Side-chain swaps in an antibody Fv against a YchJ-like protein

The target is a YchJ-like middle NTF2-like domain-containing protein from Bacteroidota.

Target sequence: METELCRCCSGLKYVDCCKSYHQLQADAKTPEALMRSRYCAYALHLADYIVLTTHPNLRHLHQKETILAWAKANSWLKLEICAAENNIVEFKAYYLHQNSMQVHHERSTFLVYKQKWFYLDGEYF

Starting Fv, numbered sequentially along each chain: VH: QITLKESGPTLVKPTQTLTLTCTFSGFSYGFSNVVISWIRQPPGKALEWLASIDFIGTKHYNPSLKSRLTVTKDTSKNQVVLTMTNMDPVDTATYYCARYKRGALKYWGQGTLVTVSS VL: DIQMTQSPSSLSTSVGDRVTITCRASQDIDTRLAWYQQKPGKAPKLLIYDASSLASGVASRFSGSGSGTDFTFTISSLQPEDVATYFCQQAYNPYQTFGQGTKLEIK

Co-folded model of the target and the binder:
């Protein structure tokens, strides 16, 4: 656990990367850090963190139990950040679904609400 | 180009179950807040939202119709399916599927008229 | 349940006139409201989202305003092609409730 690399593919150990965000001991300071922490949360099945970091105006569209089931149904392989600038992060998420390779390519928008970054939505490729 | 298209029967007898399929292209689901919604409109009357579903299976139903509605998805076929039980002539309407994003329904199918008569 | 009430239910005015349609929510919905135009035999077309934001490709004569419970949709100068039914829709919760519609005609 202390020596394991973070599932967000930052190259850092989990304990030095996403752990403090997942434990609510720190807020991500950039959209990229938030996106990495959310990908890592999917990989670690932390559904509450996904709900909590979704913009409050859109949380009502999500159910923790459904997020958890979907996270558990996939084998999460890697995250590639393609671009990160201002409030936008473009990324590719790689995962196995029913033993089939999936590549999710998204350009995500993040917004600040009450001094914290939140995921809003994205465009898909 | 983003497109949605409704398919299914255009005539249904009272008490039967209606099954409609929405086939879409030009976008895919993921980690986002993109939702497929079903809306109906009786001839000359208001729009009525029925149900919605996202890529991972989160569902919402119009509370007044919840006991009669089921929405499901098949992500491999880019399809969402609406099932409505115990159809009645008052359910005669054009049924639309649409993409709901950022609080708005920007992309709509052409709609399919479903007539319920004996 | 959030209920959306539009006023008026129908409206007949002249080309060039300013048109105002209102939508009232049964509770505070912040700015989470959209406006749609629907012509006979067609699917609705999004005009305004988030109360006041103009959708891409929509003419600048259309505008929206309001927050909380009272919202206004305006056509600054009515054109013949604006004959349609107009709907509001709340986006505050997942139930995507529509108003009953306002039928706009030209005298």
């Amino acid at each position: 656990m202390e020596t394991e690399l973070c599932r967000c593919c930052s190259g850092l150990k989990y304990v030095d990367c996403c752990k403090s965000y997942h434990q609510l001991q720190a807020d991500a300071k950039t959209p990229e850090a938030l996106m990495r922490s959310r990908y890592c949360a999917y990989a670690l099945h932390l559904a509450d963190y996904i709900v909590l970091t979704t913009h409050p105006n859109l949380r009502h569209l999500h159910q923790k139990e459904t997020i958890l089931a979907w996270a558990k149904a996939n084998s999460w392989l890697k995250l590639e950040i393609c671009a990160a600038e201002n409030n936008i992060v473009e990324f590719k998420a790689y995962y196995l679904h029913q033993n089939s390779m999936q590549v999710h390519h998204e350009r995500s928008t993040f917004l600040v609400y009450k001094q914290k970054w939140f995921y809003l939505d994205g465009e898909y490729f | 180009q983003i497109t949605l298209k409704e398919s299914g029967p255009t005539l249904v007898k009272p008490t039967q179950t209606l099954t409609l399929t929405c086939t879409f292209s030009g976008f895919s689901y993921g980690f986002s807040n993109v939702v497929i919604s079903w809306i109906r409109q009786p001839p000359g009357k208001a729009l009525e939202w029925l149900a919605s579903i996202d890529f991972i299976g989160t569902k919402h139903y119009n509370p007044s119709l919840k006991s009669r509605l089921t929405v499901t998805k098949d992500t491999s076929k880019n399809q969402v399916v609406l099932t409505m039980t115990n159809m009645d002539p008052v359910d005669t309407a054009t049924y639309y599927c649409a993409r709901y994003k950022r609080g708005a329904l920007k992309y709509w199918g052409q709609g399919t008229l479903v007539t319920v008569s004996s | 349940d959030i209920q959306m009430t539009q006023s008026p239910s129908s409206l007949s005015t002249s080309v060039g006139d300013r048109v105002t349609i209102t939508c009232r929510a049964s509770q505070d919905i912040d700015t989470r409201l959209a406006w749609y135009q629907q012509k006979p035999g067609k699917a609705p077309k999004l005009l305004i989202y988030d109360a006041s934001s103009l959708a891409s490709g929509v003419a600048s004569r259309f505008s929206g305003s309001g927050s909380g419970t009272d919202f206004t949709f305006t056509i600054s100068s009515l054109q013949p092609e604006d004959v349609a039914t107009y709907f509001c829709q709340q986006a505050y919760n997942p139930y995507q409730t529509f108003g009953q519609g306002t039928k706009l005609e030209i005298k």

All structures and binding outcomes described here come from computation, not from measurement.

The first trial swaps light Asn93 to Leu in CDR-L3, and the result is a large predicted loss. Asn93 only grazes target His60, yet with Leu the complex can no longer be modelled with confidence. So slight a contact does not explain so large an effect. The starting design remains the running best.

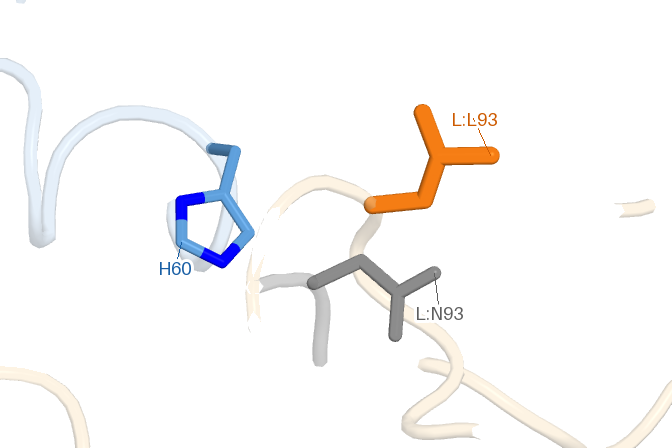
Light Asn93 to Leu beside target His60, with the old side chain in gray, the new one in orange and the target in blue. Each close-up shows one of several predicted models, with close polar atoms joined by dashes; the description keeps to bonds found in a majority of the models.

The next swap, heavy Thr58 to Gln in CDR-H2, is computed to be unfavorable. Thr58 rests against His62 and Gln63 in a target loop, while the Gln variant has no reliable placement on the target. A longer, more flexible side chain may fit poorly so close to this loop, and Thr is kept.

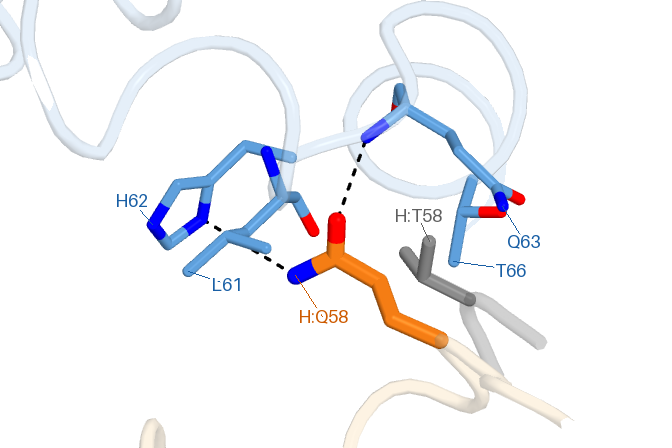
Heavy Thr58 to Gln, with target Leu61, His62, Gln63 and Thr66.

Heavy Ser32 to Arg, in CDR-H1, is predicted to be severely damaging. Ser32 lies against target Tyr124 and hydrogen bonds to it through both backbone and side chain. The Arg variant gives no dependable model, so its contacts are unknown, but a long, charged side chain plausibly needs more room than this site offers. The swap is dropped.

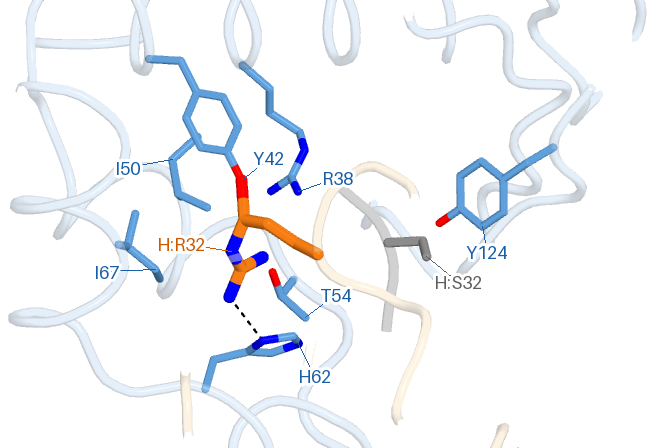
Heavy Ser32 to Arg, with target residues including Tyr42, His62 and Tyr124.

For heavy Ser32 to Gly, the predicted effect is positive. Gly gives up the serine's contacts with target Tyr124 and only brushes target Glu106 and Tyr119, while neighbouring heavy Phe31 gains a contact with target Tyr95. Removing the side chain may give the loop the space or backbone freedom to seat Phe31 better, which would also fit the result with Arg. This variant becomes the running best.

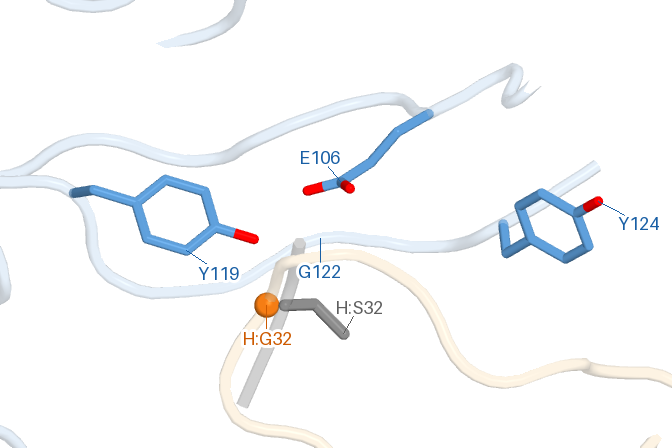
Heavy Ser32 to Gly, with target Glu106, Tyr119, Gly122 and Tyr124.

In CDR-H3, heavy Arg102 to His brings a predicted loss. Arg102 lies along target Leu120 and Asp121, forms a salt bridge with Asp121 and hydrogen bonds to target Thr109. His retains the Leu120 contact and makes a backbone hydrogen bond to Asp121, but loses the salt bridge and the bond to Thr109. New hydrogen bonds from heavy Asp54 to target His62 and from heavy Arg99 to the backbone of target Gly122 apparently do not compensate. Shorter and mostly uncharged, His is probably a poorer partner for the aspartate, and Arg stays.

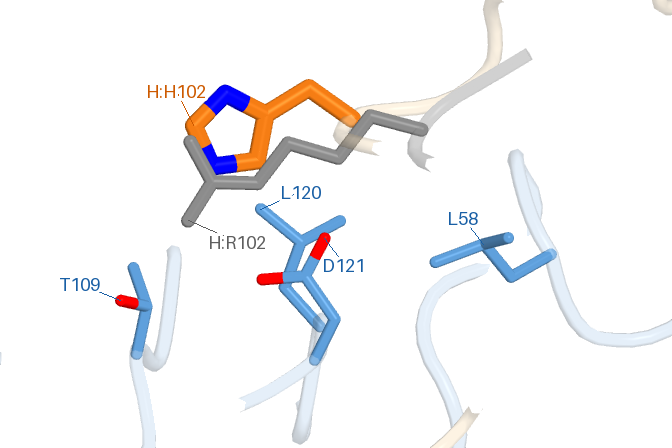
Heavy Arg102 to His, with target Leu58, Thr109, Leu120 and Asp121.

Swapping heavy Tyr29 to Asn in CDR-H1 is computed to be unfavorable. Tyr29 makes only glancing contact with target His104 and Tyr124, whereas Asn forms a backbone hydrogen bond to His104. The contacts therefore do not account for the outcome, though the aromatic ring might help support its own loop. The running best keeps Tyr.

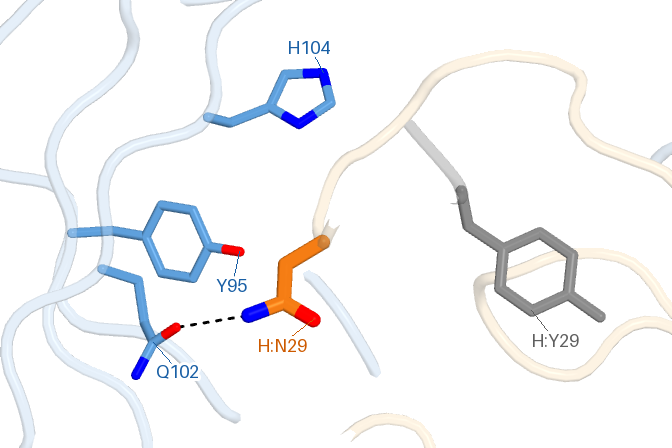
Heavy Tyr29 to Asn, with the old binder laid onto the new pose beside target Tyr95, Gln102 and His104.

Heavy Ile56 to Phe, in CDR-H2, is predicted to be advantageous. Ile56 sits against Thr66, Ile67 and Trp70 on a helical part of the target, and Phe keeps these contacts while also reaching target Tyr42. Nearby, heavy Asp54 now touches and hydrogen bonds to target His62, and heavy Thr58 bonds to the backbone of target Gln63. The larger ring probably fills this mostly hydrophobic patch more completely and may settle the surrounding loop. Phe56 is carried forward with Gly32.

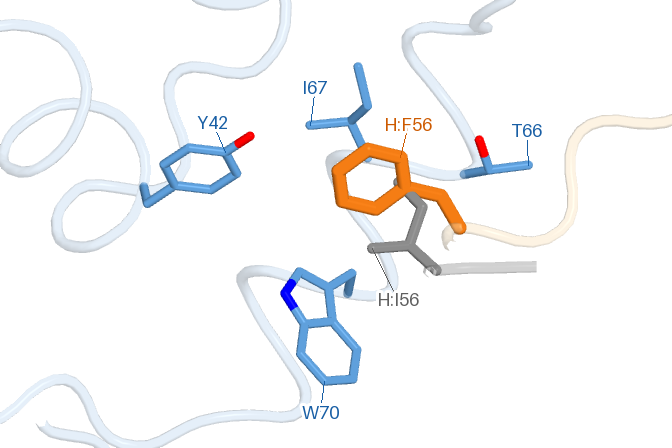
Heavy Ile56 to Phe, with target Tyr42, Thr66, Ile67 and Trp70.

The next trial takes heavy Phe56 to Trp, which is predicted to be tolerated, with essentially no change. Trp meets the same target residues as Phe and adds His62. The site seems to have room for a larger aromatic group, but the extra contact brings no clear benefit. Phe remains in the running best.

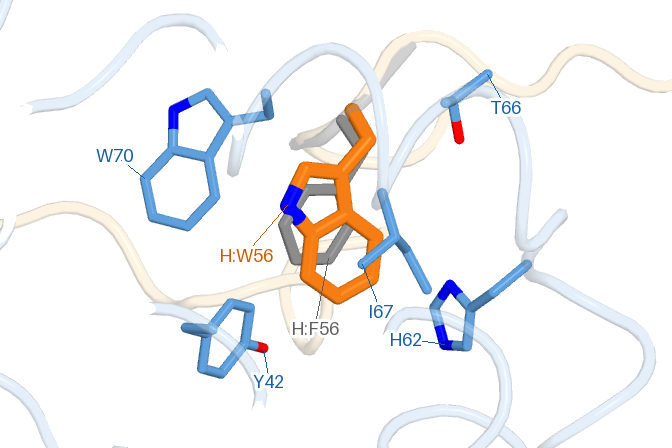
Heavy Phe56 to Trp, with target Tyr42, His62, Thr66, Ile67 and Trp70.

At the adjacent position, heavy Gly57 to Ser has a negative predicted effect. Both residues merely skim target Thr66, so the contacts offer no explanation. Glycine can adopt backbone angles that strain other residues, and CDR-H2 may depend on that freedom here. Gly is retained.

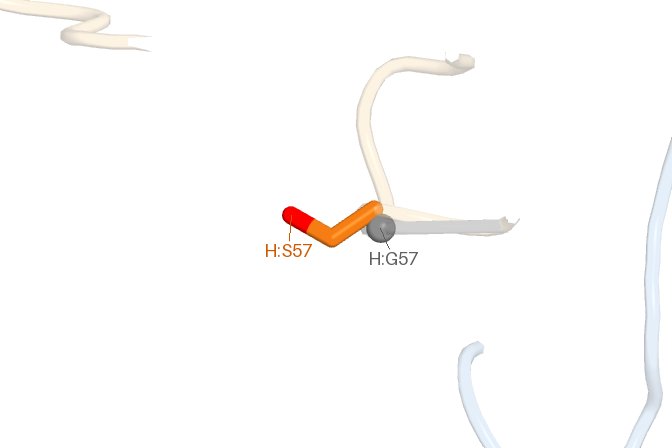
Heavy Gly57 to Ser, with no target residue close enough to be drawn.

Heavy Tyr100 to Leu, in CDR-H3, produces a large predicted gain. Both side chains rest on target Leu61. Further along the loop, heavy Lys101 exchanges its packing against target Asp121 for a salt bridge, and heavy Arg102 loses its hydrogen bond to target Thr109. The smaller, aliphatic Leu may fit Leu61 more comfortably and let the loop present its positive charges to Asp121, although these modest shifts do not fully explain the size of the effect. Leu100 joins Gly32 and Phe56 in the running best.

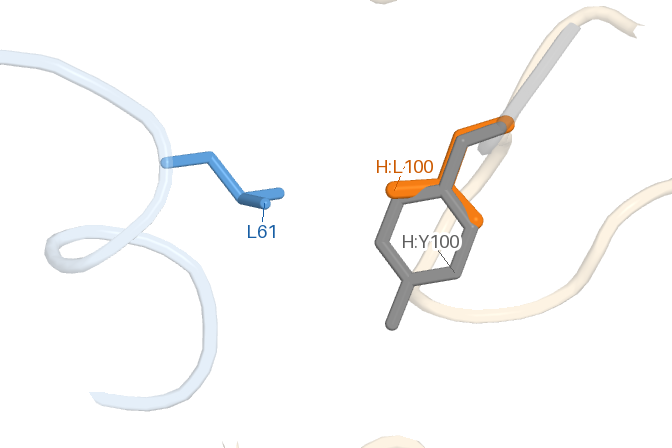
Heavy Tyr100 to Leu, with target Leu61.

Back in CDR-H2, heavy Phe56 to Arg is predicted to be damaging. Arg still lies against target Thr66, Ile67 and Trp70, but it hydrogen bonds to target Tyr42 where Phe packs against it. Heavy Phe31 also loses contact with Trp70. Since Ile and Arg both fall short of Phe while Trp matches it, this patch appears to prefer a broad aromatic surface. Phe stays.

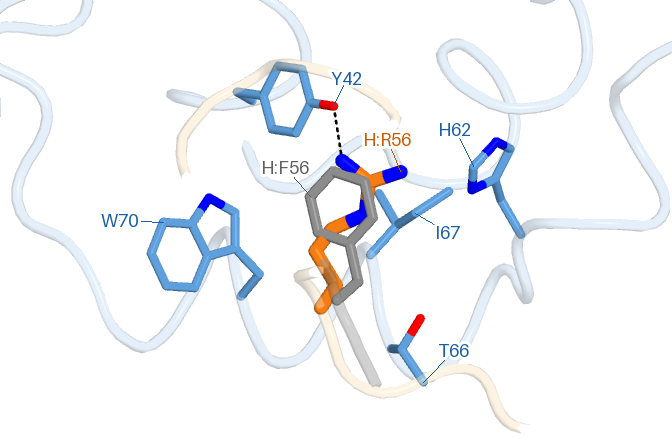
Heavy Phe56 to Arg, with target Tyr42, His62, Thr66, Ile67 and Trp70.

The predicted effect of heavy Arg102 to Ile is negative. Ile makes only marginal contact with target Leu120 and Asp121 and cannot form the arginine's salt bridge. Heavy Lys101 regains its packing against Asp121, while heavy Arg99 loses contact with target Tyr124. The bond to target Thr109 is already absent from the running best, so the His and Ile results together point to the value of reaching Asp121 with a positive charge. Arg is again kept.

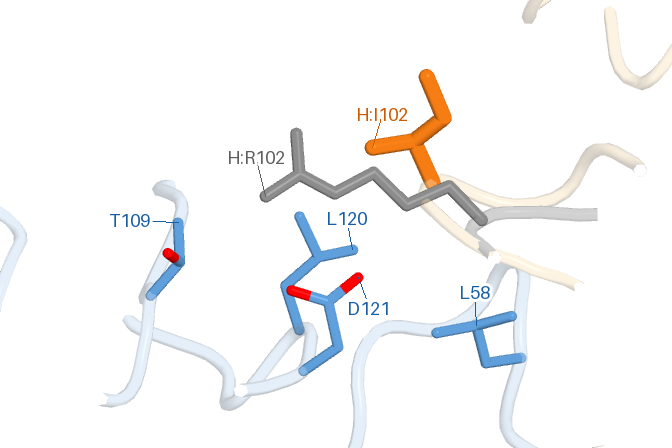
Heavy Arg102 to Ile, with target Leu58, Thr109, Leu120 and Asp121.

Light Tyr92 to Trp, in CDR-L3, is computed to be about neutral. Either ring comes only lightly into contact with target His60. This position seems to lie at the fringe of the interface, where one aromatic residue can stand in for another. The running best is unchanged.

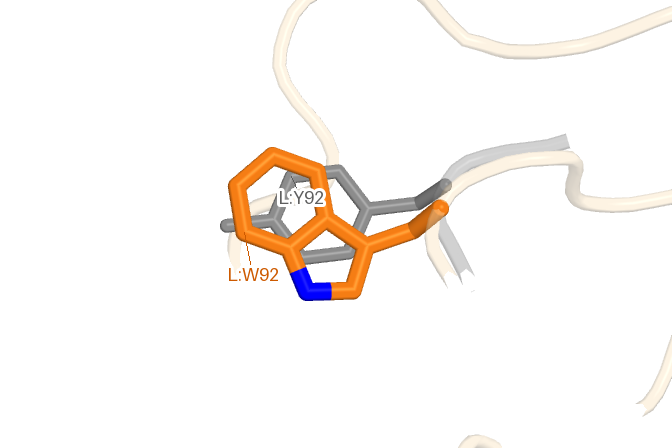
Light Tyr92 to Trp, with no target residue near enough to be shown.

Heavy Ser28 to Gln, in CDR-H1, gives neither a clear predicted gain nor a loss. Ser28 just reaches Tyr124 and Phe125 at the end of the target chain, and the longer Gln makes fuller contact with Tyr124. The cost of ordering a flexible side chain may offset the added contact. The swap is not carried forward.

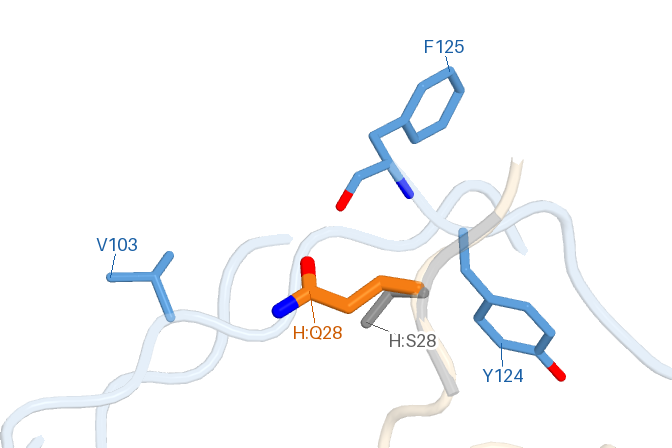
Heavy Ser28 to Gln, with target Val103, Tyr124 and Phe125.

In the same loop, heavy Phe31 to Leu is computed to be strongly unfavorable. Phe31 nestles among the rings of target Tyr42, Trp70, Trp76, Tyr95 and His104. Leu contacts target Trp76, Phe91 and His104 and makes backbone hydrogen bonds to Tyr42 and His104, but the packing against Tyr42, Trp70 and Tyr95 is gone.

The changes spread further. Heavy His60 loses contact with target Leu61, heavy Arg99 loses target Tyr124 as heavy Phe27 picks it up, and the salt bridge from heavy Lys101 to target Asp121 reverts to simple packing. Phe31 probably anchors the binder in this aromatic pocket in a way that the smaller, nonplanar Leu cannot, and it is retained.

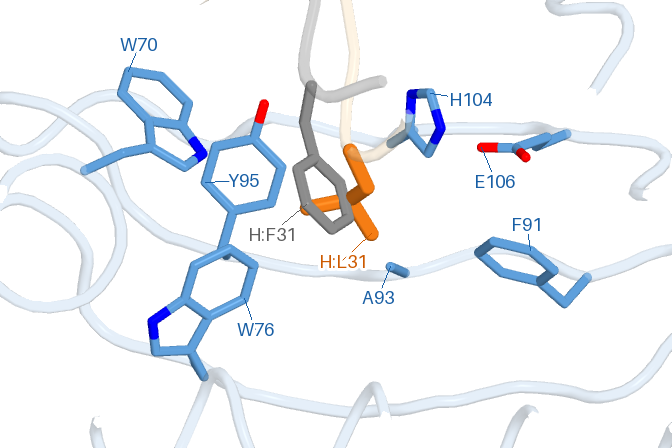
Heavy Phe31 to Leu, with target residues including Trp70, Trp76, Phe91, Tyr95 and His104.

Swapping heavy Thr58 to Ile in CDR-H2 leads to a large predicted loss. In the running best, Thr58 touches target His62 and Gln63 and hydrogen bonds to the Gln63 backbone and to target Thr66. The Ile variant cannot be placed reliably. Ile is branched like Thr but is bulkier and lacks the hydroxyl, so together with the earlier Gln result this suggests a need for a side chain that is both short and polar. Thr stays.

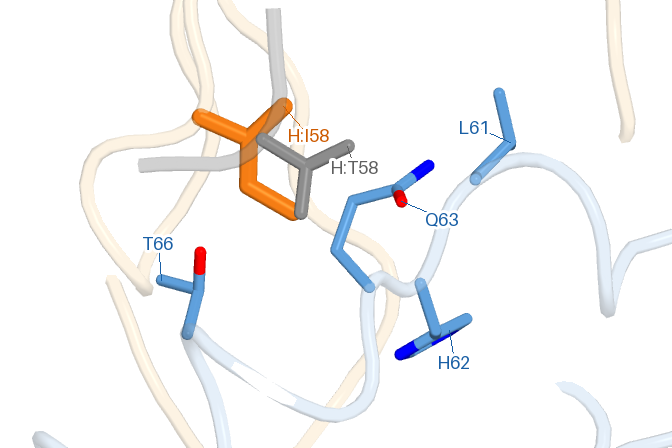
Heavy Thr58 to Ile, with target Leu61, His62, Gln63 and Thr66.

The best design of the series carries heavy Ser32 to Gly, heavy Ile56 to Phe and heavy Tyr100 to Leu, with the light chain unchanged. It represents a large predicted gain over the start, and its interface is modelled with confidence.

Final sequence: VH: QITLKESGPTLVKPTQTLTLTCTFSGFSYGFGNVVISWIRQPPGKALEWLASIDFFGTKHYNPSLKSRLTVTKDTSKNQVVLTMTNMDPVDTATYYCARLKRGALKYWGQGTLVTVSS VL: DIQMTQSPSSLSTSVGDRVTITCRASQDIDTRLAWYQQKPGKAPKLLIYDASSLASGVASRFSGSGSGTDFTFTISSLQPEDVATYFCQQAYNPYQTFGQGTKLEIK

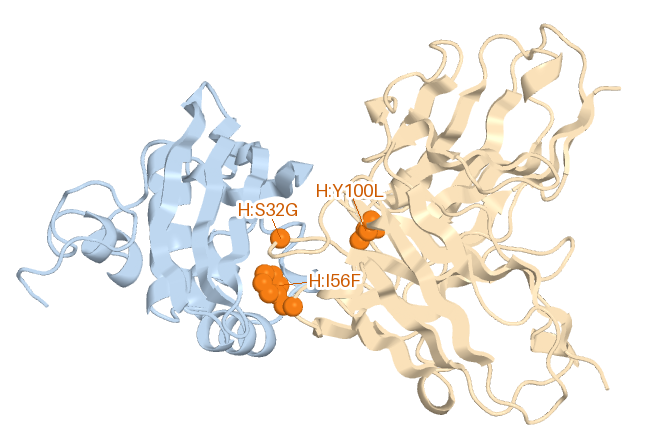
The whole final complex, with the target in pale blue, the binder in pale orange and the side chains that differ from the start as orange spheres.

Against this target, the predictions favor an interface carried mainly by the heavy chain, with aromatic side chains facing the target's own rings. Heavy position 31 prefers Phe to Leu in the pocket lined by target Tyr42, Trp70, Trp76, Tyr95 and His104. Heavy position 56 prefers Phe or Trp to Ile or Arg against target Tyr42, Thr66, Ile67 and Trp70. Beside target Leu61, by contrast, heavy position 100 does much better with Leu than with Tyr.

Among the polar contacts, the predictions favor a compact hydrogen-bonding Thr at heavy 58, next to target Gln63 and Thr66, and long, positively charged side chains facing target Asp121, supplied by heavy Arg102 with apparent support from heavy Lys101. They argue against Gln or Ile at heavy 58 and against His or Ile at heavy 102. They also favor Gly at heavy 32 and 57, and the retention of heavy Tyr29 and light Asn93, even though these residues make little direct contact with the target.